The target is the PasA protein from an unclassified Cellvibrio.

Target sequence: MSISHLSLVNQKLAYASALVALLNTSNYAPESGSRLQQQALGDAAVFHMATALHFYLRELADHHHIKNLSAIHSIQDLAAVLQQADRASSESSELLSLVQAKDTWLNQLTLYYNQLSRSPEKPKEKKAFVHENLIELVELTDAEELPSLHLTPELLTEWLDSFRALIIRQRETSAEY

Starting minibinder: NNEEQFKEFMETIAAYQRDKERLQREIREFEESDDDDDDDEEEYQEVKEQYKKAKVIFKSLQKVAKELKNQ

In silico complex, binder last:
Amino acid sequence: MSISHLSLVNQKLAYASALVALLNTSNYAPESGSRLQQQALGDAAVFHMATALHFYLRELADHHHIKNLSAIHSIQDLAAVLQQADRASSESSELLSLVQAKDTWLNQLTLYYNQLSRSPEKPKEKKAFVHENLIELVELTDAEELPSLHLTPELLTEWLDSFRALIIRQRETSAEY
Amino acid sequence: NNEEQFKEFMETIAAYQRDKERLQREIREFEESDDDDDDDEEEYQEVKEQYKKAKVIFKSLQKVAKELKNQ
């Protein structure tokens, strides 16, 4: 509690920025190695951005004097908590609009984050996991656990830049007395 | 440069490990509270999902670090 949520947001975004910078300058990785490296670095950057979002929701709640911060896990939770407290927040409304609109940077980021570490439910090819104790190893050893959206340095840069721009704008407009 | 990139990569691994450990501590705090509130149970499950994601990603980062050391 000695570290402000604002400082934690900034820190996590800086971590994500460092990872994206590595992706933008990874000119020495082999093609096959670059896929593993790109996925690992990209997933970590997404995790840091999602962590920054979680702290940012608490930063916004602090501005509205919300006491029960532990109840805020999502943008929807923040909006509900603020509505219950009869607090108007253009910041929360913008976040809600972005996450709910198809194909926005925030919608894409949160969808990707929610799918992280989940075993893709592959069609009934029956991976034929003969032993239950191997299930945990498969989750850790299969490089194709996250199909779908292909993380590129360009996409991650777009998400990061959009996130920073949103936070800067919202922090400037939330300067109230 | 390649050496600066590796140093930055290793720093991001350390930062990620700290986040993973923070989540683990939050899980322990929920388990020690013995609270039956529905909101607390939902929060507990959310933190456990975040930790699961962090563990999988951390292992992937360790694999990359080993590959970079071998050069």
């Amino acid at each position: 509690m000695s570290i402000s949520h604002l400082s934690l947001v900034n820190q996590k975004l800086a971590y994500a920025s460092a990872l994206v910078a590595l992706l933008n300058t990874s000119n020495y990785a082999p093609e096959s190695g670059s896929r593993l490296q790109q996925q690992a670095l990209g997933d970590a950057a997404v995790f840091h951005m999602a962590t920054a979002l979680h702290f940012y929701l608490r930063e916004l709640a602090d501005h509205h004097h919300i006491k029960n911060l532990s109840a805020i896990h999502s943008i929807q939770d923040l909006a509900a908590v603020l509505q219950q407290a009869d607090r108007a927040s253009s910041e929360s409304s913008e976040l809600l609009s972005l996450v709910q609109a198809k194909d926005t940077w925030l919608n894409q980021l949160t969808l990707y984050y929610n799918q992280l570490s989940r075993s893709p439910e592959k069609p009934k090819e029956k991976k034929a996991f003969v032993h239950e104790n191997l299930i945990e190893l498969v989750e850790l050893t299969d490089a194709e656990e996250l199909p779908s959206l292909h993380l590129t340095p360009e996409l991650l840069t777009e998400w990061l830049d959009s996130f920073r721009a949103l936070i800067i704008r919202q922090r400037e407009t939330s300067a109230e007395y | 440069n390649n050496e600066e990139q590796f140093k930055e990569f290793m720093e991001t691994i350390a930062a990620y490990q700290r986040d993973k450990e923070r989540l683990q501590r939050e899980i322990r705090e929920f388990e020690e509270s013995d609270d039956d509130d529905d909101d607390d149970e939902e929060e507990y499950q959310e933190v456990k999902e975040q930790y699961k994601k962090a563990k999988v990603i951390f292992k992937s980062l360790q694999k990359v670090a080993k590959e970079l050391k071998n050069q």

All structures and outcomes here are computed, with each effect judged by comparing predicted interfaces rather than by experiment.

The first trial makes three substitutions in the binder, Arg22→Leu, Glu42→Gln and Leu61→Met, and is predicted to impair binding severely. Arg22 originally rests against the target's Phe55 and Leu61 against its Ala40 and Ala44, while Glu42 only grazes its His73. The variant has no reliable placement on the target, so there are no new contacts to explain the loss.

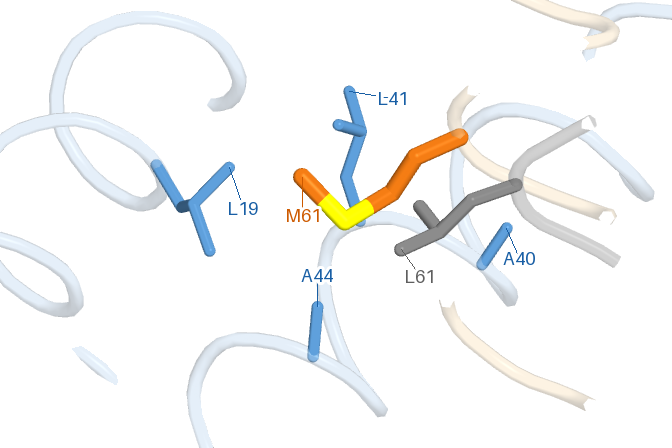
Leu61→Met near Leu19, Ala40, Leu41 and Ala44, with the old side chain gray, the new one orange and target residues blue. In every panel, a dashed line is a polar contact in that particular model; the description keeps to bonds found in a majority of the models.

Arg22→Trp, Lys59→Pro and Lys63→Gln together are expected to hurt badly. Neither lysine has a steady target contact, but proline tends to break helices, and this one falls within the binder's second helix. That, or losing Arg22 against the target's Phe55, may be why no convincing complex emerges.

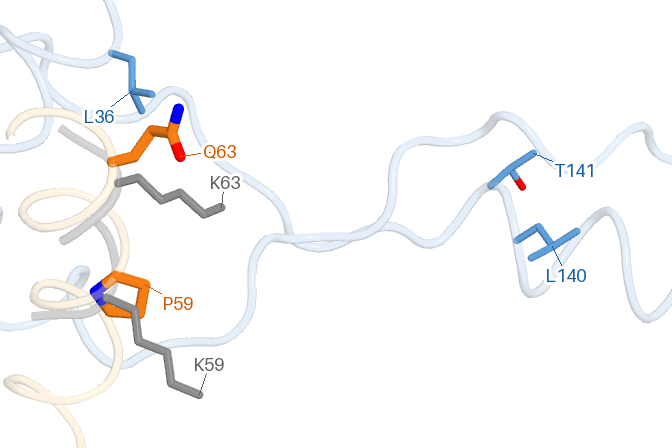
Lys63→Gln and Lys59→Pro, with target Leu36, Leu140 and Thr141.

Next come Arg18→His, Asp19→Met and Lys52→Val, predicted to impair binding greatly. In the starting design, Arg18 hydrogen-bonds to the target's Tyr15, and Asp19 forms a salt bridge with its Lys12 and a hydrogen bond with its His48. Methionine can replace neither of Asp19's bonds, a plausible reason why the binder's position becomes uncertain.

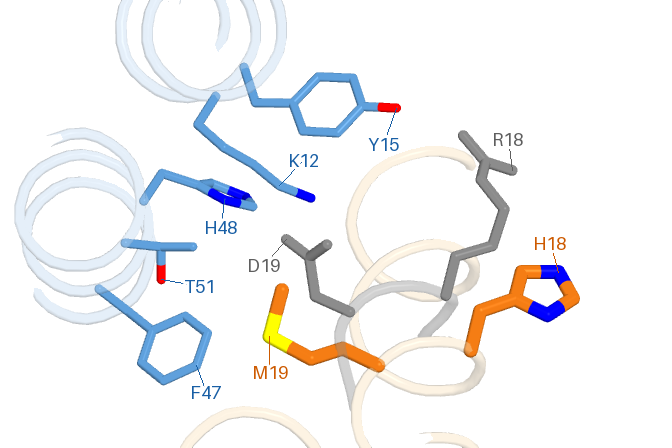
Asp19→Met and Arg18→His, with target Lys12, Tyr15, Phe47 and His48.

Ala15→Ile, Glu46→Ala and Gln50→Arg are predicted to improve binding greatly, and this design becomes the running best. The three positions keep their target partners, Tyr15, His73 and His54 respectively, and the binder's Ser60 now meets the target's Ala40. Isoleucine offers more nonpolar surface to the tyrosine ring, and arginine has a longer reach along the histidine. Either could contribute, as could alanine's preference for helices.

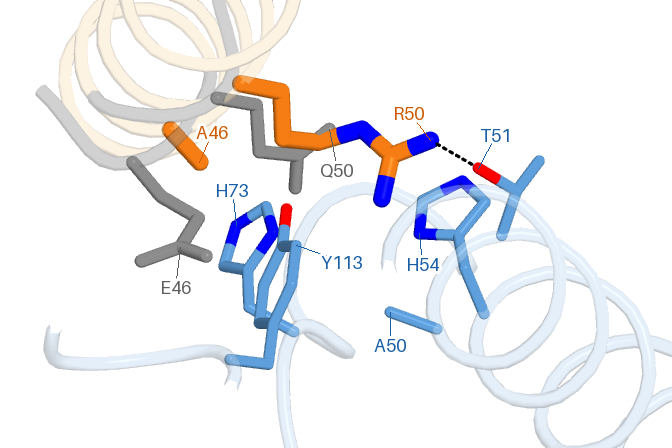
Gln50→Arg and Glu46→Ala, with target Thr51, His54, His73 and Tyr113.

On this new background, Ser60→Ile with Glu67→Ala is expected to hurt considerably. Glu67 has no regular partner, whereas Ser60 lies against the target's Ala40. Isoleucine may be too large for that spot, though without a dependable model of the complex this is a guess.

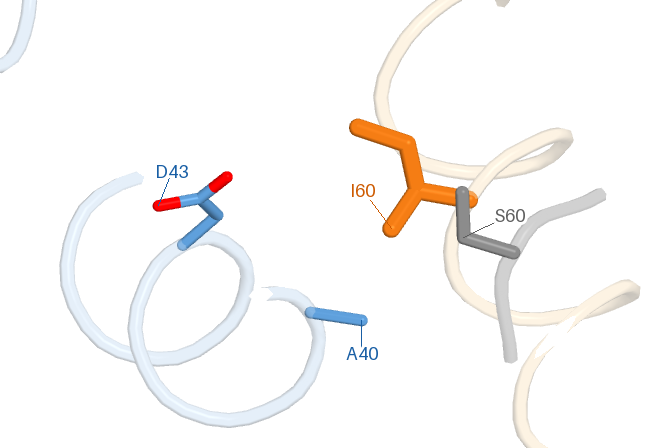
Ser60→Ile, with target Ala40 and Asp43.

The trial of Glu8→Asp, Leu61→Glu and Gln71→Ala is predicted to impair binding sharply and yields no trustworthy arrangement. Glu8 only brushes the target's Leu22, and Gln71 has no stable contact. The likelier culprit is the charge replacing Leu61, since the target's Ala40 and Ala44 have no side-chain groups to compensate it.

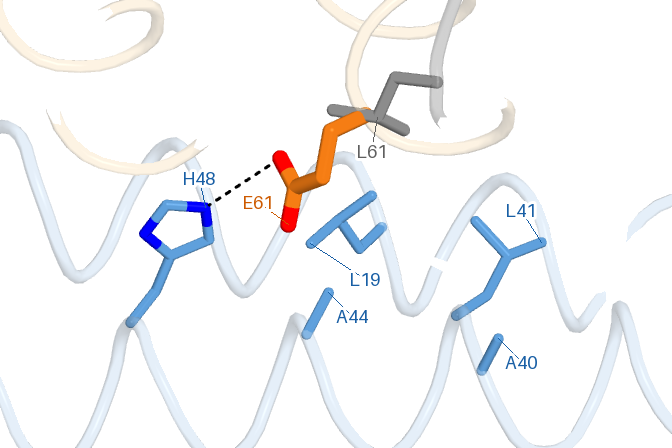
Leu61→Glu, with target Leu19, Ala40, Leu41 and Ala44.

Pairing Glu42→Asp with Lys53→Glu is expected to hurt a great deal. In the running best, Lys53 lies along the target's Phe47, Tyr113 and Leu116 and hydrogen-bonds to the backbone of Tyr113 and Asn114. Glutamate is shorter and cannot donate hydrogen bonds to backbone carbonyls, which may explain why the binder no longer settles in place.

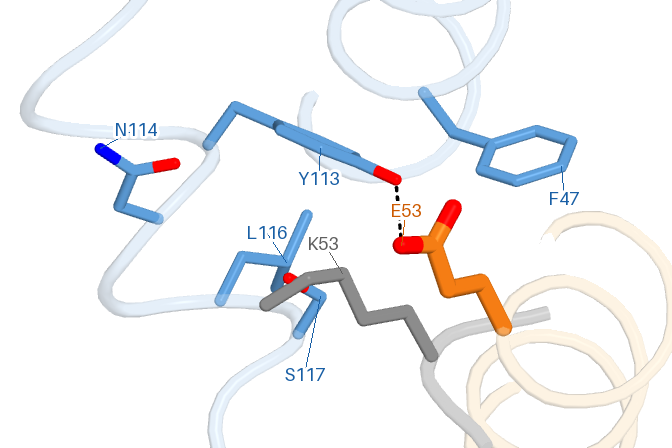
Lys53→Glu, with target Phe47, Tyr113, Asn114 and Leu116.

Glu43→Leu, Val56→Ile and Val64→Gln are predicted to impair binding heavily. Beforehand, Glu43 sits against the target's Ser70 and His73, Val64 touches its Gln37, and Val56 has no consistent partner. Leucine removes a polar group from a polar site and glutamine replaces a compact nonpolar side chain, but the modelled complex is too uncertain to show which matters.

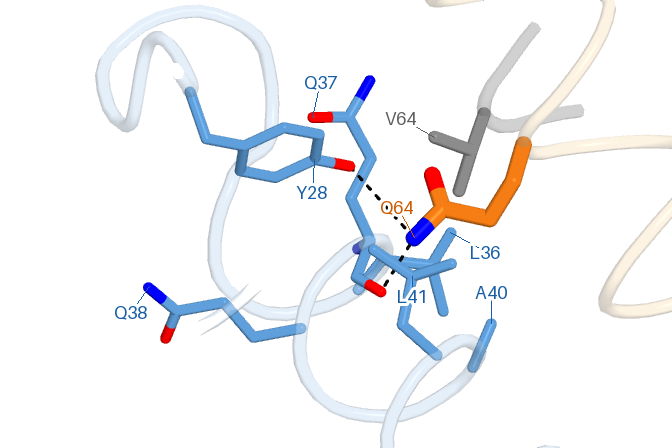
Val64→Gln, with target Tyr28, Leu36, Gln37 and Ala40.

Glu43→Gly with Ala46→Ser is expected to hurt. Ser46 still touches the target's His73, but Gly43 is left with only a faint contact to Ser70 and His73, and the binder's Leu68 leaves the target's Tyr28. Both new residues also favor helices less than the old ones, which could add to the cost.

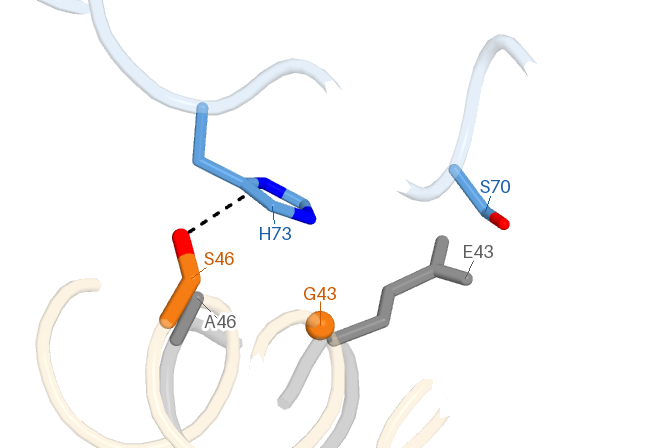
Glu43→Gly and Ala46→Ser, with target Ser70 and His73.

Combining Lys53→Ser and Ala54→Ile is predicted to impair binding drastically, leaving no credible binding mode. Both original residues lie on the target's Phe47. Serine probably cannot span the surface that lysine covers or reach its backbone partners, while isoleucine may crowd the ring.

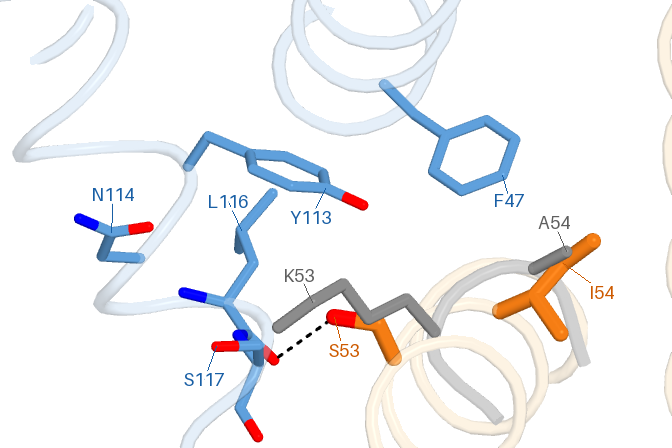
Lys53→Ser and Ala54→Ile, with target Phe47, Tyr113, Asn114 and Leu116.

Ile15→Tyr and Tyr16→Arg are expected to hurt severely. The binder's Ile15 rests on the target's Tyr15, and its Tyr16 nestles against the target's Ala44, Phe47 and His48. A charged arginine may suit that largely nonpolar patch poorly, or the new tyrosine may be too bulky. The variant's position is too doubtful to tell.

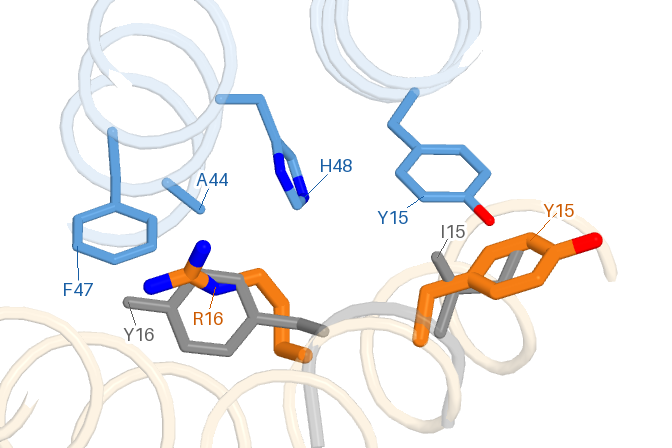
Tyr16→Arg and Ile15→Tyr, laid onto the earlier design's pose, with target Tyr15, Ala44, Phe47 and His48.

Gln24→Glu with Ile57→Val is predicted to improve binding, and both substitutions join the running best. Position 24 has no steady contact before or after. The smaller Val57 keeps the target's Asp43 and Ala44 but gives up Phe47. Along the binder's first helix, Gln5 gains a hydrogen bond to the backbone of the target's Asn27, Glu8 gains one to Tyr28, and Phe9 reaches Gln37. Meanwhile, the binder's Ser60 and Leu68 lose their contacts. Trimming position 57 may let the helices reseat, though its effect is not isolated.

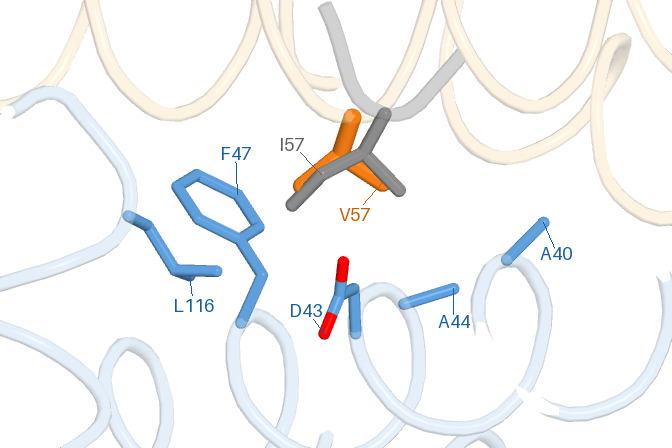
Ile57→Val, with target Asp43, Ala44, Phe47 and Leu116.

Asn1→Gly, Thr12→Asp and Leu61→Asp are expected to hurt greatly, and no well-defined complex is found. Asn1 is peripheral, but Thr12 touches the target's Leu19 and Leu41, and Leu61 its Ala40. Negative charges on these greasy surfaces are probably costly. Methionine at 61 also appeared in an unfavorable trial, so leucine's shape may matter too.

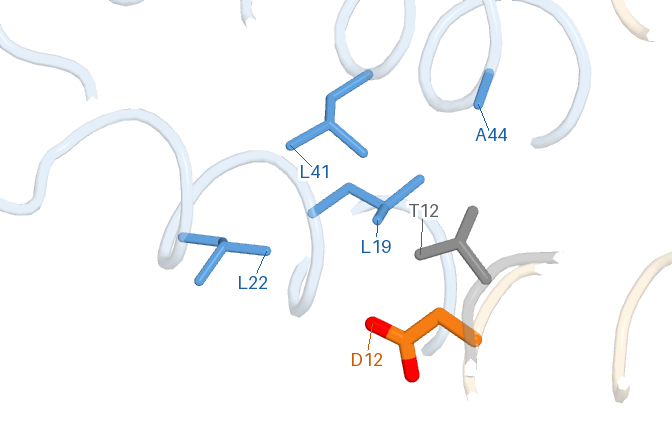
Thr12→Asp, laid onto the earlier design's pose, with target Leu19, Leu22, Leu41 and Ala44.

Ile15→Ala, Ala46→Glu and Arg50→Gln, which restore three starting residues, are predicted to impair binding. Positions 15 and 46 keep their partners, while Gln50 trades the target's His54 for a hydrogen bond to His73. The binder's Gln5 and Glu8 lose their bonds to the target's Asn27 and Tyr28, and small packing gains on the second helix apparently do not compensate. This supports the earlier trio as a group.

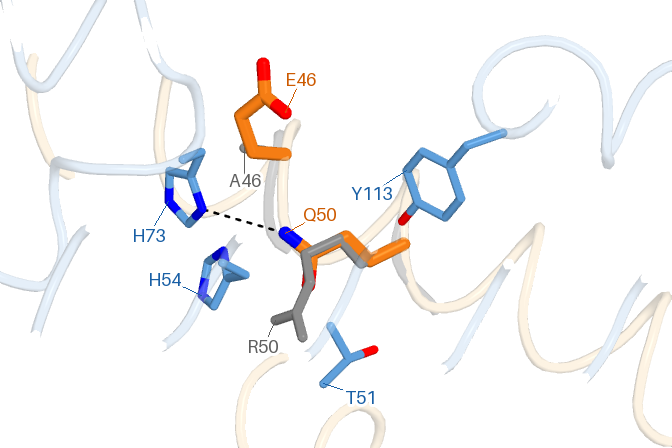
Arg50→Gln and Ala46→Glu, with target Thr51, His54, His73 and Tyr113.

Leu23→Val, Val47→Leu and Glu67→Tyr are expected to hurt substantially. Position 23 loses a marginal contact with the target's Phe47, position 47 stays clear of the target, and Tyr67 finds the target's Gly33. More tellingly, the binder's Gln5, Glu8 and Phe9 lose contacts with the target's Asn27–Tyr28 loop. Altered packing within the binder might be responsible, but the local contacts do not explain so large a loss.

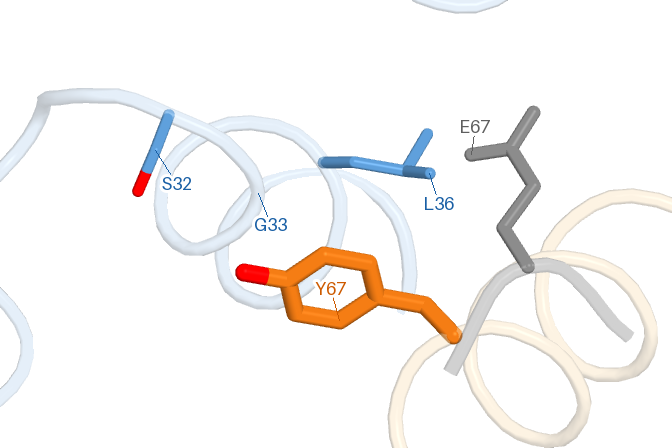
Glu67→Tyr, with target Ser32, Gly33 and Leu36.

Asn1→Ser with Thr12→Ile is predicted to leave binding about the same, so neither is kept. Position 1 still just skims the target's Asn27. Ile12 holds on to the target's Leu19 but not Leu41, with minor shifts elsewhere. This site seems to accept either uncharged, branched side chain.

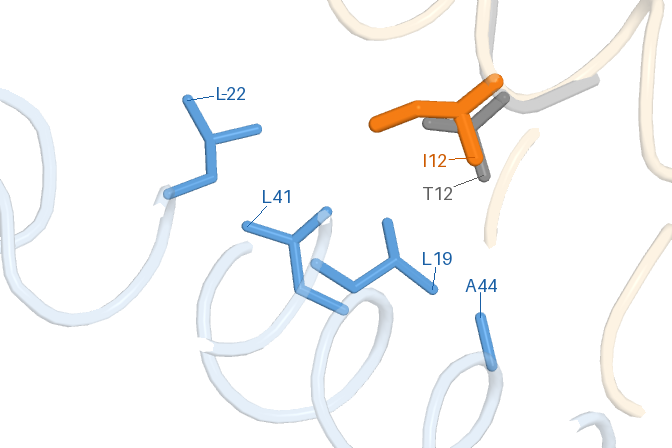
Thr12→Ile, with target Leu19, Leu22, Leu41 and Ala44.

Glu4→Asp, Glu8→Leu and Glu49→Met are predicted to impair binding markedly. The shorter Asp4 loses the hydrogen bond to the target's Asn27, and Leu8 still touches the target's Leu22 but cannot hydrogen-bond to Tyr28. The binder's Gln5 and Phe9 also lose contacts with that loop, while position 49 remains at the fringe. The loosened grip on the loop is the likeliest cause.

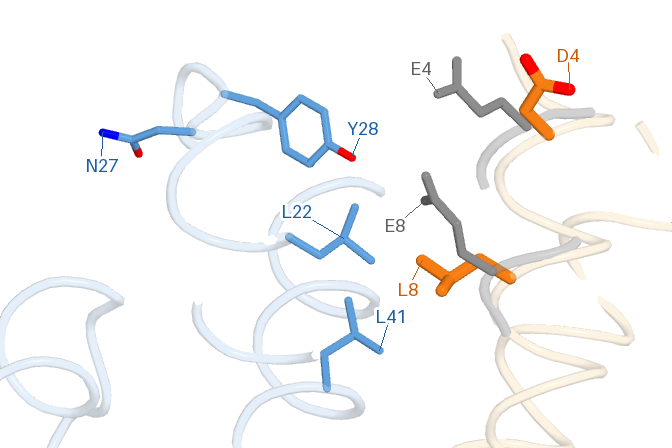
Glu8→Leu and Glu4→Asp, with target Leu22, Asn27, Tyr28 and Leu41.

Tyr16→Leu with Ser60→Val is expected to help, and the pair is carried forward. Leu16 keeps the target's Phe47 while releasing Ala44 and His48. Val60 packs against the target's Leu36 and Ala40, where serine hardly made contact. The binder's Gln5 also gains a hydrogen bond to the target's Gln37, and its Asp19 reaches Phe47. Valine plausibly suits this nonpolar spot, but the earlier isoleucine came with a different background and accompanying substitution, so no size limit is established.

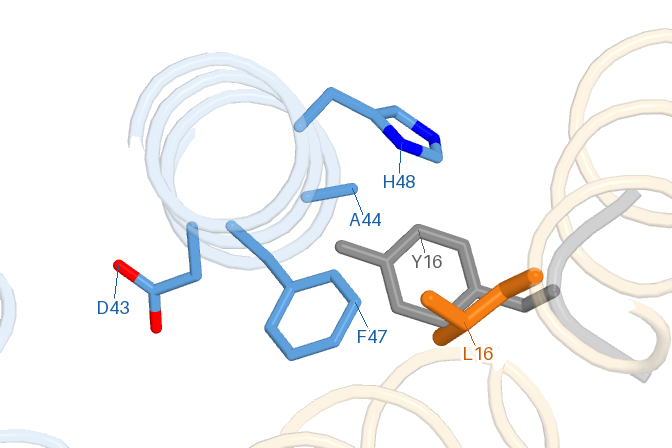
Tyr16→Leu, with target Asp43, Ala44, Phe47 and His48.

This design is the best overall, with a confidently modelled interface and much better predicted binding than the start. It carries Ala15→Ile, Tyr16→Leu, Gln24→Glu, Glu46→Ala, Gln50→Arg, Ile57→Val and Ser60→Val.

Final sequence: NNEEQFKEFMETIAILQRDKERLEREIREFEESDDDDDDDEEEYQAVKERYKKAKVVFKVLQKVAKELKNQ

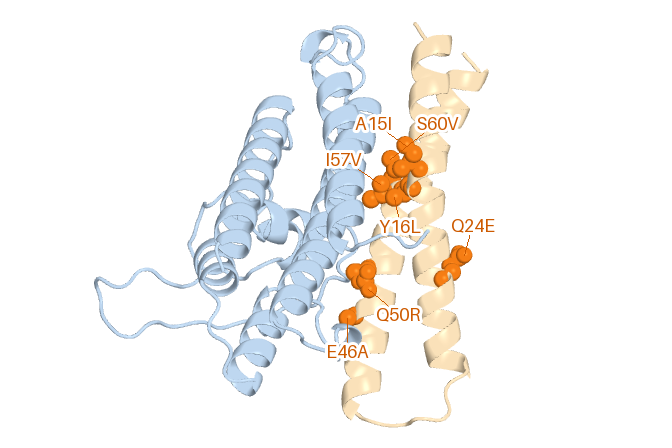
The whole final complex, with the target pale blue, the binder pale orange and side chains that differ from the start as orange spheres.

The predictions favor two helices with mostly nonpolar side chains along the target's Leu19, Leu36, Ala40, Leu41, Ala44 and Phe47. On the binder, that means phenylalanine at 9, threonine or isoleucine at 12, leucine at 16 and 61, alanine at 54, and compact valines at 57, 60 and 64. Beside this core, the binder's Ile15 covers the target's Tyr15, and its Ala46 and Arg50 meet the target's His73 and His54.

Around the edges, the predictions favor polar side chains with enough reach: the binder's Gln5 and Glu8 for the target's Asn27–Tyr28 loop, Arg18 for Tyr15, Asp19 for Lys12, Glu43 for Ser70, and Lys53 for the stretch around Tyr113. They disfavor charges at binder positions 12, 16 and 61, proline within a helix, and shortening the polar anchors or making them greasy. Since every trial changes several residues at once, these preferences are firmer as a pattern than at any single position.